The target is the ascorbate-specific PTS system EIIA component from Vallitalea.

Target sequence: MLKDLCKVHDLIRVQVEVDDWEKAVNQGIQLLEAADFVEDGYGHAIIEDTKEHGPYYVICPGVAMPHARPEAGVKANGISIMTLKNPVNFGNPDNDPVHIVISLAATDNVTHLEMMQDVVTMLSSEENINKIKEADTADKILALL

Starting minibinder sequence: MPTKEERRRELRAFEEAVYAKLTPDMSDQEIIELVLETALKTISPDSLYYNIIKIMRLILELLRARR

In silico complex, binder last:
Amino acid sequence: MLKDLCKVHDLIRVQVEVDDWEKAVNQGIQLLEAADFVEDGYGHAIIEDTKEHGPYYVICPGVAMPHARPEAGVKANGISIMTLKNPVNFGNPDNDPVHIVISLAATDNVTHLEMMQDVVTMLSSEENINKIKEADTADKILALL
Amino acid sequence: MPTKEERRRELRAFEEAVYAKLTPDMSDQEIIELVLETALKTISPDSLYYNIIKIMRLILELLRARR
Repeated sequence: MLKDLCKVHDLIRVQVEVDDWEKAVNQGIQLLEAADFVEDGYGHAIIEDTKEHGPYYVICPGVAMPHARPEAGVKANGISIMTLKNPVNFGNPDNDPVHIVISLAATDNVTHLEMMQDVVTMLSSEENINKIKEADTADKILALL
Repeated sequence: MPTKEERRRELRAFEEAVYAKLTPDMSDQEIIELVLETALKTISPDSLYYNIIKIMRLILELLRARR
């Protein structure tokens, strides 16, 4: 369950200060790297993929879900949740600026899809999104999971 | 790696199958399960990676439209 995973492995950070989307991706992925869910090249693979194909993973206003293929260095299934003190533009004009970065690591494509259930529940209302944006502790985000 | 045309065809079949089964009285959980189950049936495993974001957007749109 996402709540237990994030609590046990310390996968939530709130009000993080970054000044661009590359740093936002790297910091969100660092949570997964520090917990040994991904290899140290996974964040770079996401950044290079974003440069080549654009910021397609900015899924709705204010929310980005950076991810890469499992072969880019996924070791275990995990999600990190990071909110930004000052939102940043990823280059998606419909959905920028991004306040919430949900980094995804899945060992295969079917698992990618299955991990989405908890995430879509969390993102299902503007009220939840606003609570996540405004949370000043990780515990406030955990309470929504 | 599936072609762009193959991914588009699978995505259209997926969306059509979802809308054919939607009912006004479905709960949020029933909608999520419908969409995910339909994606597993209609989109090949190799294509799922390329369509993950579109699948999530459809779920979010369906859940928000009922509010």

All structures and binding effects described here were predicted by computation; none were measured.

The first design made the edits I53F/M56L in the binder's third helix. Ile53 had rested against the target's Tyr56, Tyr57, Ile59 and His67, and Met56 against its Met65, Met116, Val119 and Val120. Carrying I53F/M56L, the binder was predicted to attach far less firmly. No reliable bound structure emerged. A bulky ring and a branched leucine may have fitted poorly here, though either alone could have been responsible.

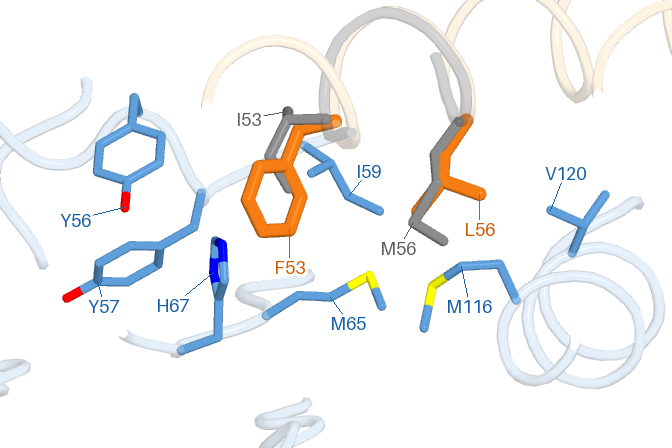
I53F/M56L near the target's Tyr56, His67 and Met116, with old side chains gray, new ones orange and target residues blue. The close-ups each come from a single predicted structure, whose polar contacts are dashed; a bond that most other predictions lack is treated as absent in the text.

Again from the starting binder came I32V/L63A. Ile32, in the second helix, had contacted the target's Gln117 and Val120, while Leu63 only grazed its Val120 and Ser124. One would expect this variant to bind much more weakly. The model could not place it with confidence. Trimming both side chains may have weakened the interface or the binder's own core.

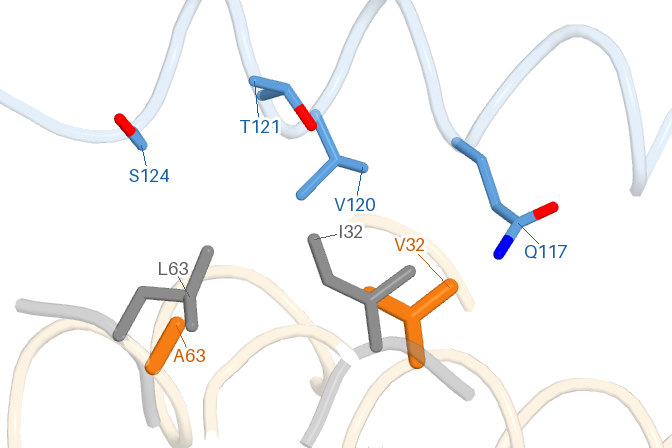
I32V/L63A beside the target's Gln117, Val120 and Ser124.

In P45T/R57K, the outgoing Pro45 had hydrogen-bonded through its backbone to the target's Asn109, and Arg57 to the backbone of the target's Tyr56, Val58 and Ile59. Think of the pair as roughly neutral for predicted binding. Thr45 kept the backbone bond, which needs no particular side chain. Lys57 lost arginine's bonds but still leaned on the target's Ile59, suggesting that those bonds were dispensable.

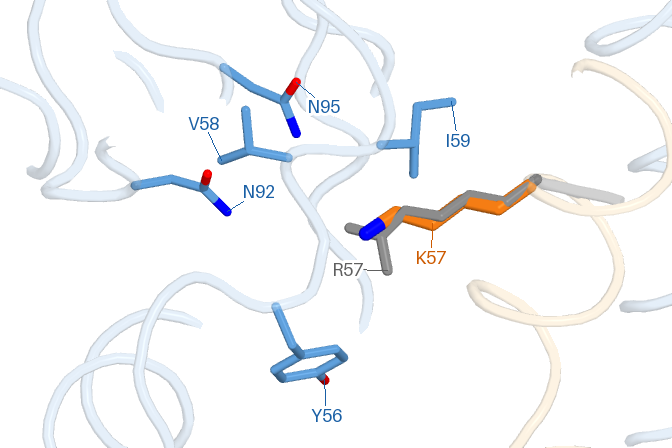
R57K beside the target's Tyr56, Val58 and Ile59.

The edits D46N/I59V replaced Asp46, which brushed the target's Asn109, and Ile59, which lay against its Val120. For D46N/I59V, computed binding held about steady. Asn46 remained at the fringe, near the target's Asp108, and Val59 still reached Val120, so the shorter hydrophobic side chain apparently sufficed.

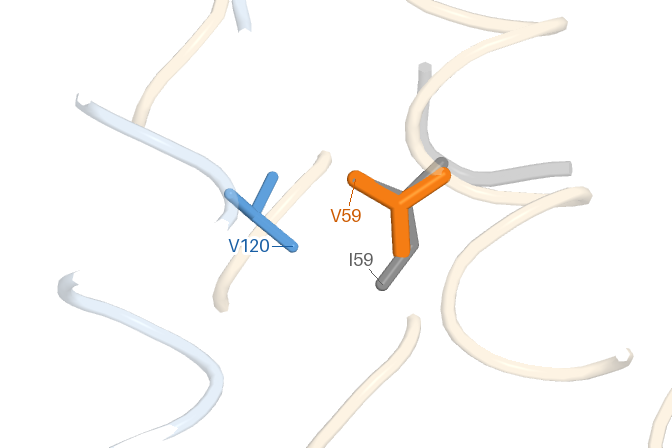
I59V beside the target's Val120.

The design A39F/P45D/I52F altered Ala39, which skimmed the target's Leu113, Pro45 with its backbone bond, and Ile52, which sat against the target's His112 and Met116. These edits sent predicted binding down relative to the start. Yet Phe39 now pressed on Leu113, Asp45 added a bond to Asn109, and Phe52 also reached the target's Met65, His67 and Leu104. Meanwhile, the binder's Leu48, Tyr49 and Ile55 each lost an interaction, so the rings may have gained contact by displacing their neighbors.

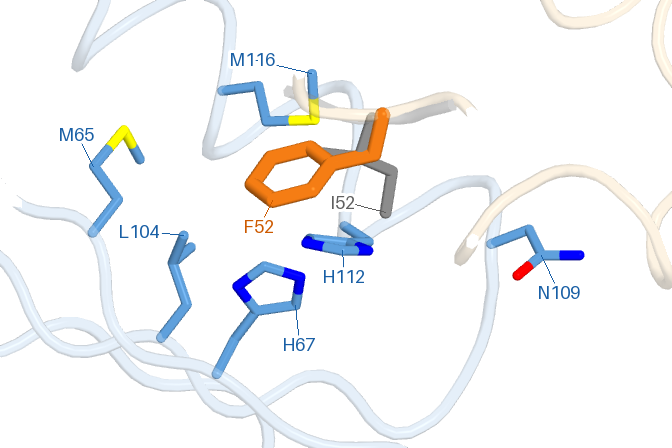
I52F among the target's Met65, His67, Leu104, His112 and Met116.

Y49E/R57Q exchanged Arg57 along with Tyr49, which had lain against the target's His67, Ala68, Arg69 and His112 and bonded to the Arg69 backbone. By the model's reckoning, this variant bound about as well as the start. Glu49 touched only Arg69, while Gln57 kept contact and a backbone bond with the target's Ile59. The tyrosine ring seemed expendable, perhaps because glutamate's charge suited the nearby arginine.

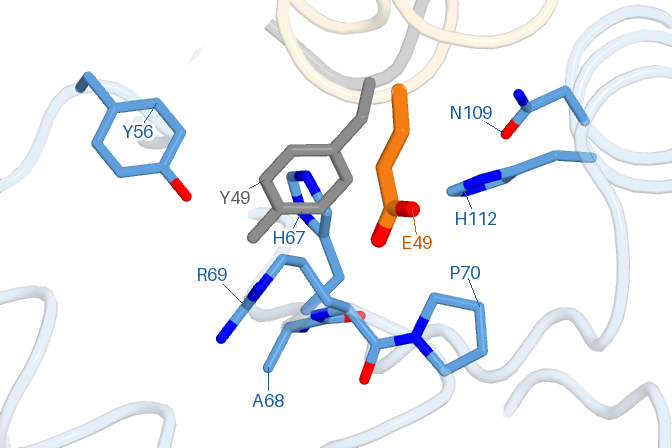
Y49E near the target's His67, Arg69 and His112.

L36A/M56A shortened Leu36, which had met the target's Leu113 and Gln117, and Met56, which reached from its Met65 to its Val120. Carrying L36A/M56A, the binder was expected to attach more firmly, and this became the best design so far. Ala36 retained only Gln117 and Ala56 only Met116, but the binder's Ile53 now reached the target's Met65, and its Ile59 reached Met116. Removing bulk plausibly let the helices settle closer, though the two edits were never separated.

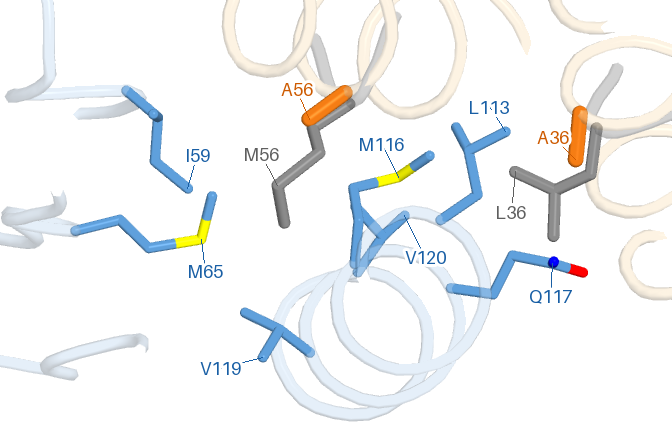
L36A/M56A near the target's Met65, Leu113, Met116 and Gln117.

On that new background, E33P/A56Q replaced Glu33, in faint contact with the target's Gln117, and Ala56, against its Met116. One would expect the variant to bind far more weakly than the best design so far. It yielded no trustworthy complex. Proline could have disrupted the second helix, and glutamine would have pushed a polar amide into a hydrophobic patch.

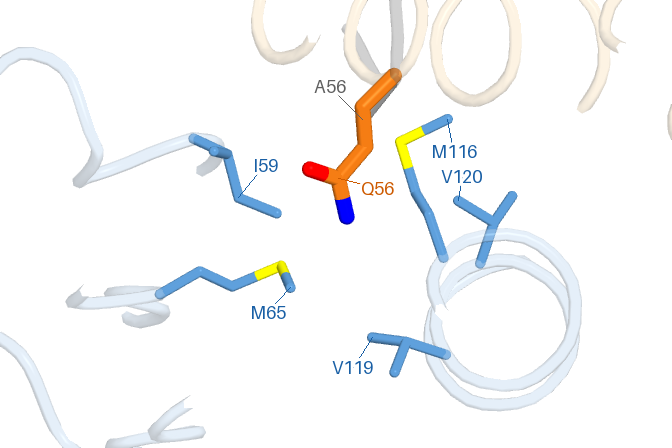
A56Q near the target's Met65, Met116 and Val120.

L48A/Y49F/I52P changed the early part of the third helix. Leu48 had touched the target's Asn109 and Leu113; Tyr49 its Ala68, Arg69, Pro70 and His112; and Ile52 its His67, His112, Leu113 and Met116. Think of this set as a large downgrade to predicted binding. No dependable binding position was found. Proline, which cannot donate a helical hydrogen bond, was the likeliest cause, although the other edits may have contributed.

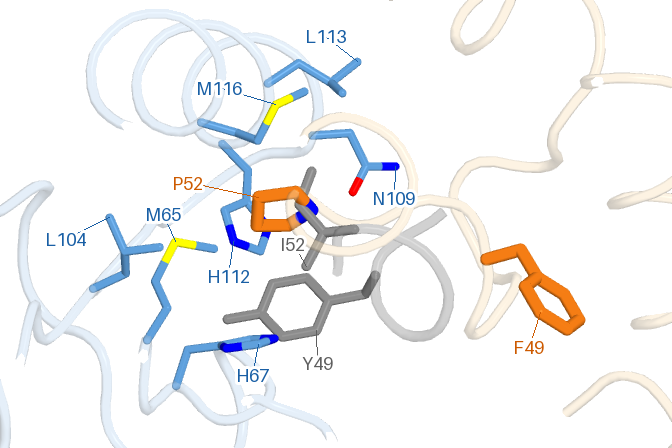
Y49F/I52P laid onto the earlier design's pose, near the target's His67, His112 and Met116.

In L40M/L63G, the outgoing Leu40 had rested on the target's Leu113, and Leu63 had just reached its Ser124. For L40M/L63G, modelled binding was much lower. The bound arrangement was left uncertain. This was another setback involving a small residue at binder position 63, hinting that leucine supported the helix or its packing, but both cases included a second edit.

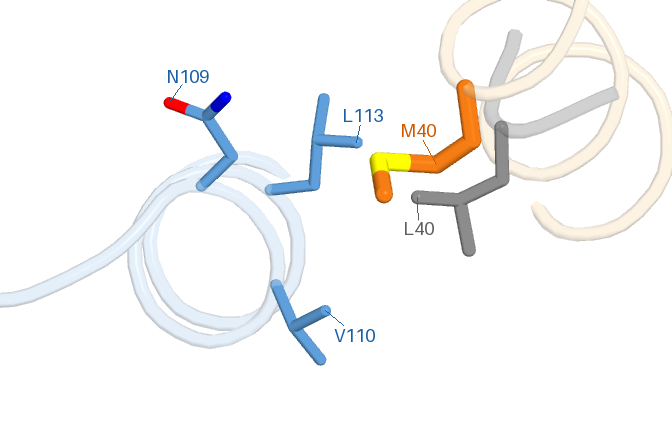
L40M near the target's Asn109, Val110 and Leu113.

Y49H/I53V/R57Q addressed the side facing the target's loops. Tyr49 had lain along the target's Ala68 to Pro70 and His112, Ile53 had touched its Tyr56, Tyr57, Ile59, Met65 and His67, and Arg57 had bonded to its Ile59 backbone. With these edits on the binder, predicted binding went up, making this the best design so far. His49 made only light contacts, Val53 kept the target's Tyr56, Tyr57 and Ile59, and Gln57 both bonded to and leaned on Ile59. The binder's Ile32 also regained the target's Val120. Smaller side chains may again have eased the fit, with no single edit shown to be responsible.

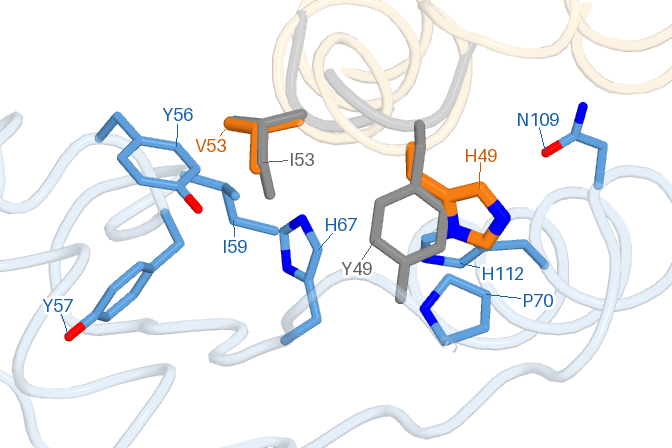
Y49H/I53V near the target's Tyr56, Tyr57, Ile59, His67 and His112.

Building on it, L48M/L60V replaced Leu48, against the target's Asn109 and Leu113, and Leu60, against its Cys60, Val120 and Leu123. By the model's reckoning, the variant was a weaker binder than the best design so far. Met48 preserved leucine's contacts, but Val60 held only Val120. Valine was probably too short to fill this hydrophobic site.

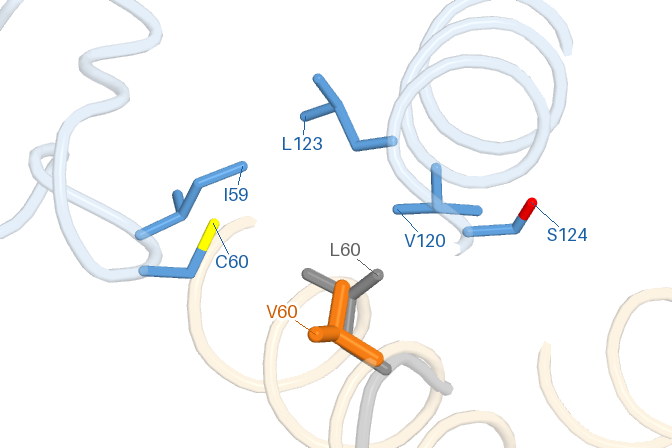
L60V near the target's Cys60, Val120 and Leu123.

L40A/I55V/L63I changed Leu40, on the target's Leu113, Ile55, on its Leu113 and Met116, and Leu63, at the edge of its Ser124. Carrying these edits, the binder was predicted to attach about as firmly. Ala40 and Val55 largely withdrew from Leu113, while Ile63 stayed peripheral. New hydrogen bonds, from the binder's His49 and Tyr50 to the target's Asp49 and from His49 to its Tyr56, may have compensated.

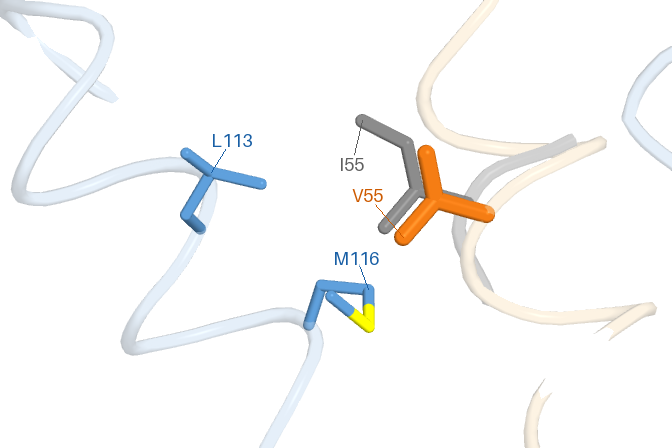
I55V beside the target's Leu113 and Met116.

M1G/L48M paired an edit at Met1, which had no lasting target contact, with the same exchange of Leu48 beside the target's Asn109 and Leu113. One would expect it to bind about as tightly as the best design so far. Gly1 stayed clear of the target and Met48 kept both partners. L48M thus looked neutral, pointing to L60V as the cause of the earlier decline.

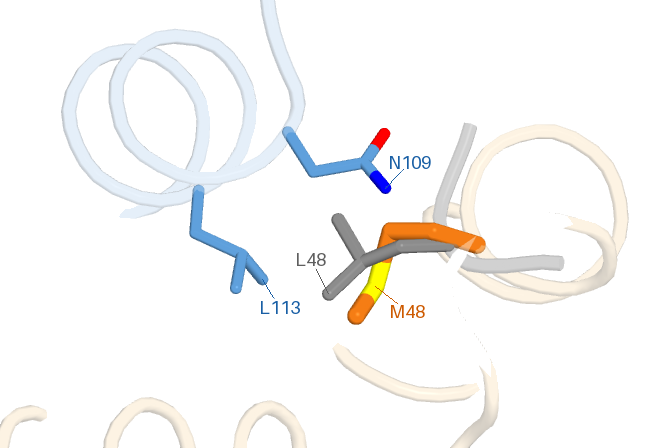
L48M beside the target's Asn109 and Leu113.

L48M/I59L combined that exchange with an edit at Ile59, which had contacted the target's Met116 and Val120. Think of L48M/I59L as a predicted upgrade to binding; it became the best design so far. Met48 held the same partners and Leu59 kept only Val120. The binder's Leu60 and Leu63 gained the target's Ser124, and its Ala39 gained Leu113, though other contacts lapsed. Since L48M had seemed neutral, I59L probably drove the gain, perhaps because leucine suits a helix better and let its neighbors reseat.

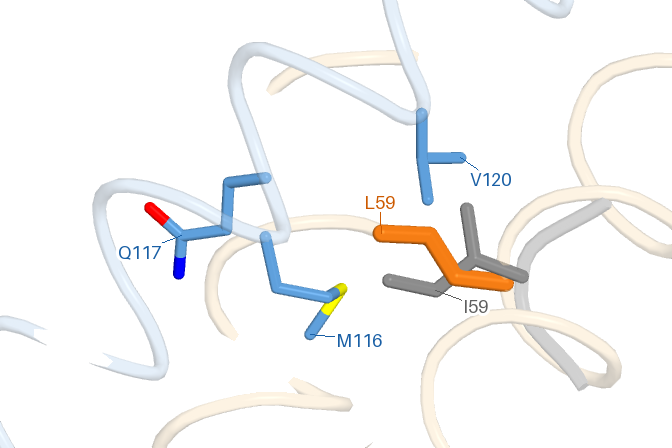
I59L near the target's Met116, Gln117 and Val120.

From there, V35G/D46G/I52M replaced Val35, which had no steady target partner, Asp46, whose backbone bonded to the target's Arg69, and Ile52, against its His67, His112, Leu113 and Met116. For this trio, computed binding was essentially unchanged. Neither glycine engaged the target, and Met52 kept all but His67. Gains at the binder's Ile32 and Ala36 may have balanced losses along its third helix.

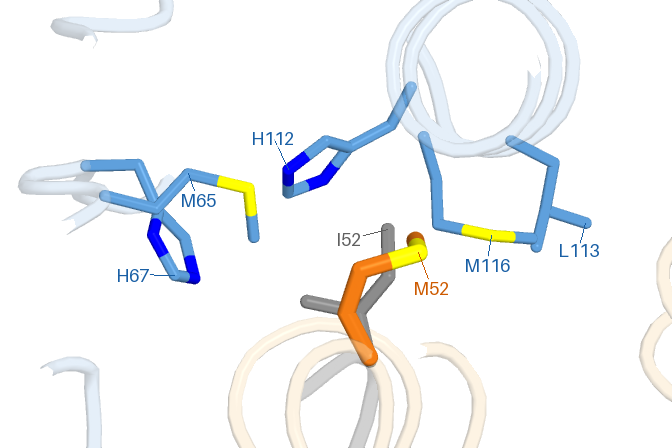
I52M among the target's His67, His112, Leu113 and Met116.

The best design overall carried L36A/L48M/Y49H/I53V/M56A/R57Q/I59L. It had a confidently modelled interface and was predicted to bind far better than the start.

Final sequence: MPTKEERRRELRAFEEAVYAKLTPDMSDQEIIELVAETALKTISPDSMHYNIVKIAQLLLELLRARR

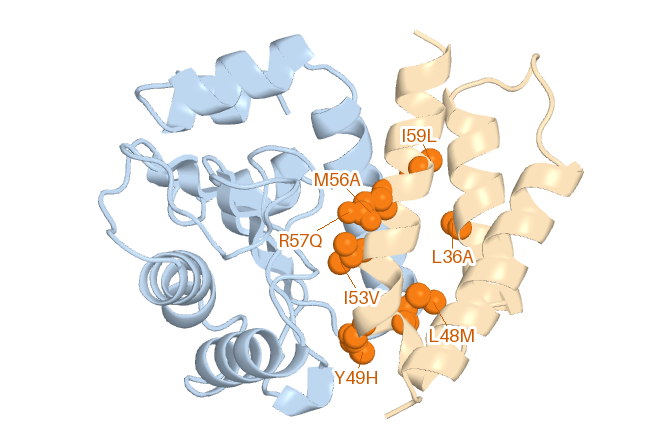
The final complex, with the target pale blue, the binder pale orange and side chains that differ from the start as orange spheres.

For this target, the predictions favor a binder whose third helix carries most of the interface with modestly sized side chains. Binder positions 48, 52, 55 and 59 suit aliphatic residues or methionine along the target's Asn109 to Val120, supported by Ile32 and Leu40 from the second helix. Position 60 appears to need leucine's reach toward the target's Cys60 and Leu123, and position 63 is best kept large and aliphatic. Alanines at binder positions 36 and 56 were favored together. Facing the target's loops, the preferred combination was His49, Val53 and Gln57, with His49 and Gln57 bonding to the target's His67 and Ile59.

The predictions argue against phenylalanine at binder positions 39, 52 and 53, leucine or glutamine at 56, proline within the helices, and shrinking 60 or 63. Each warning comes from combined edits and so remains tentative. Overall, a close fit appeared to matter more than adding contacts.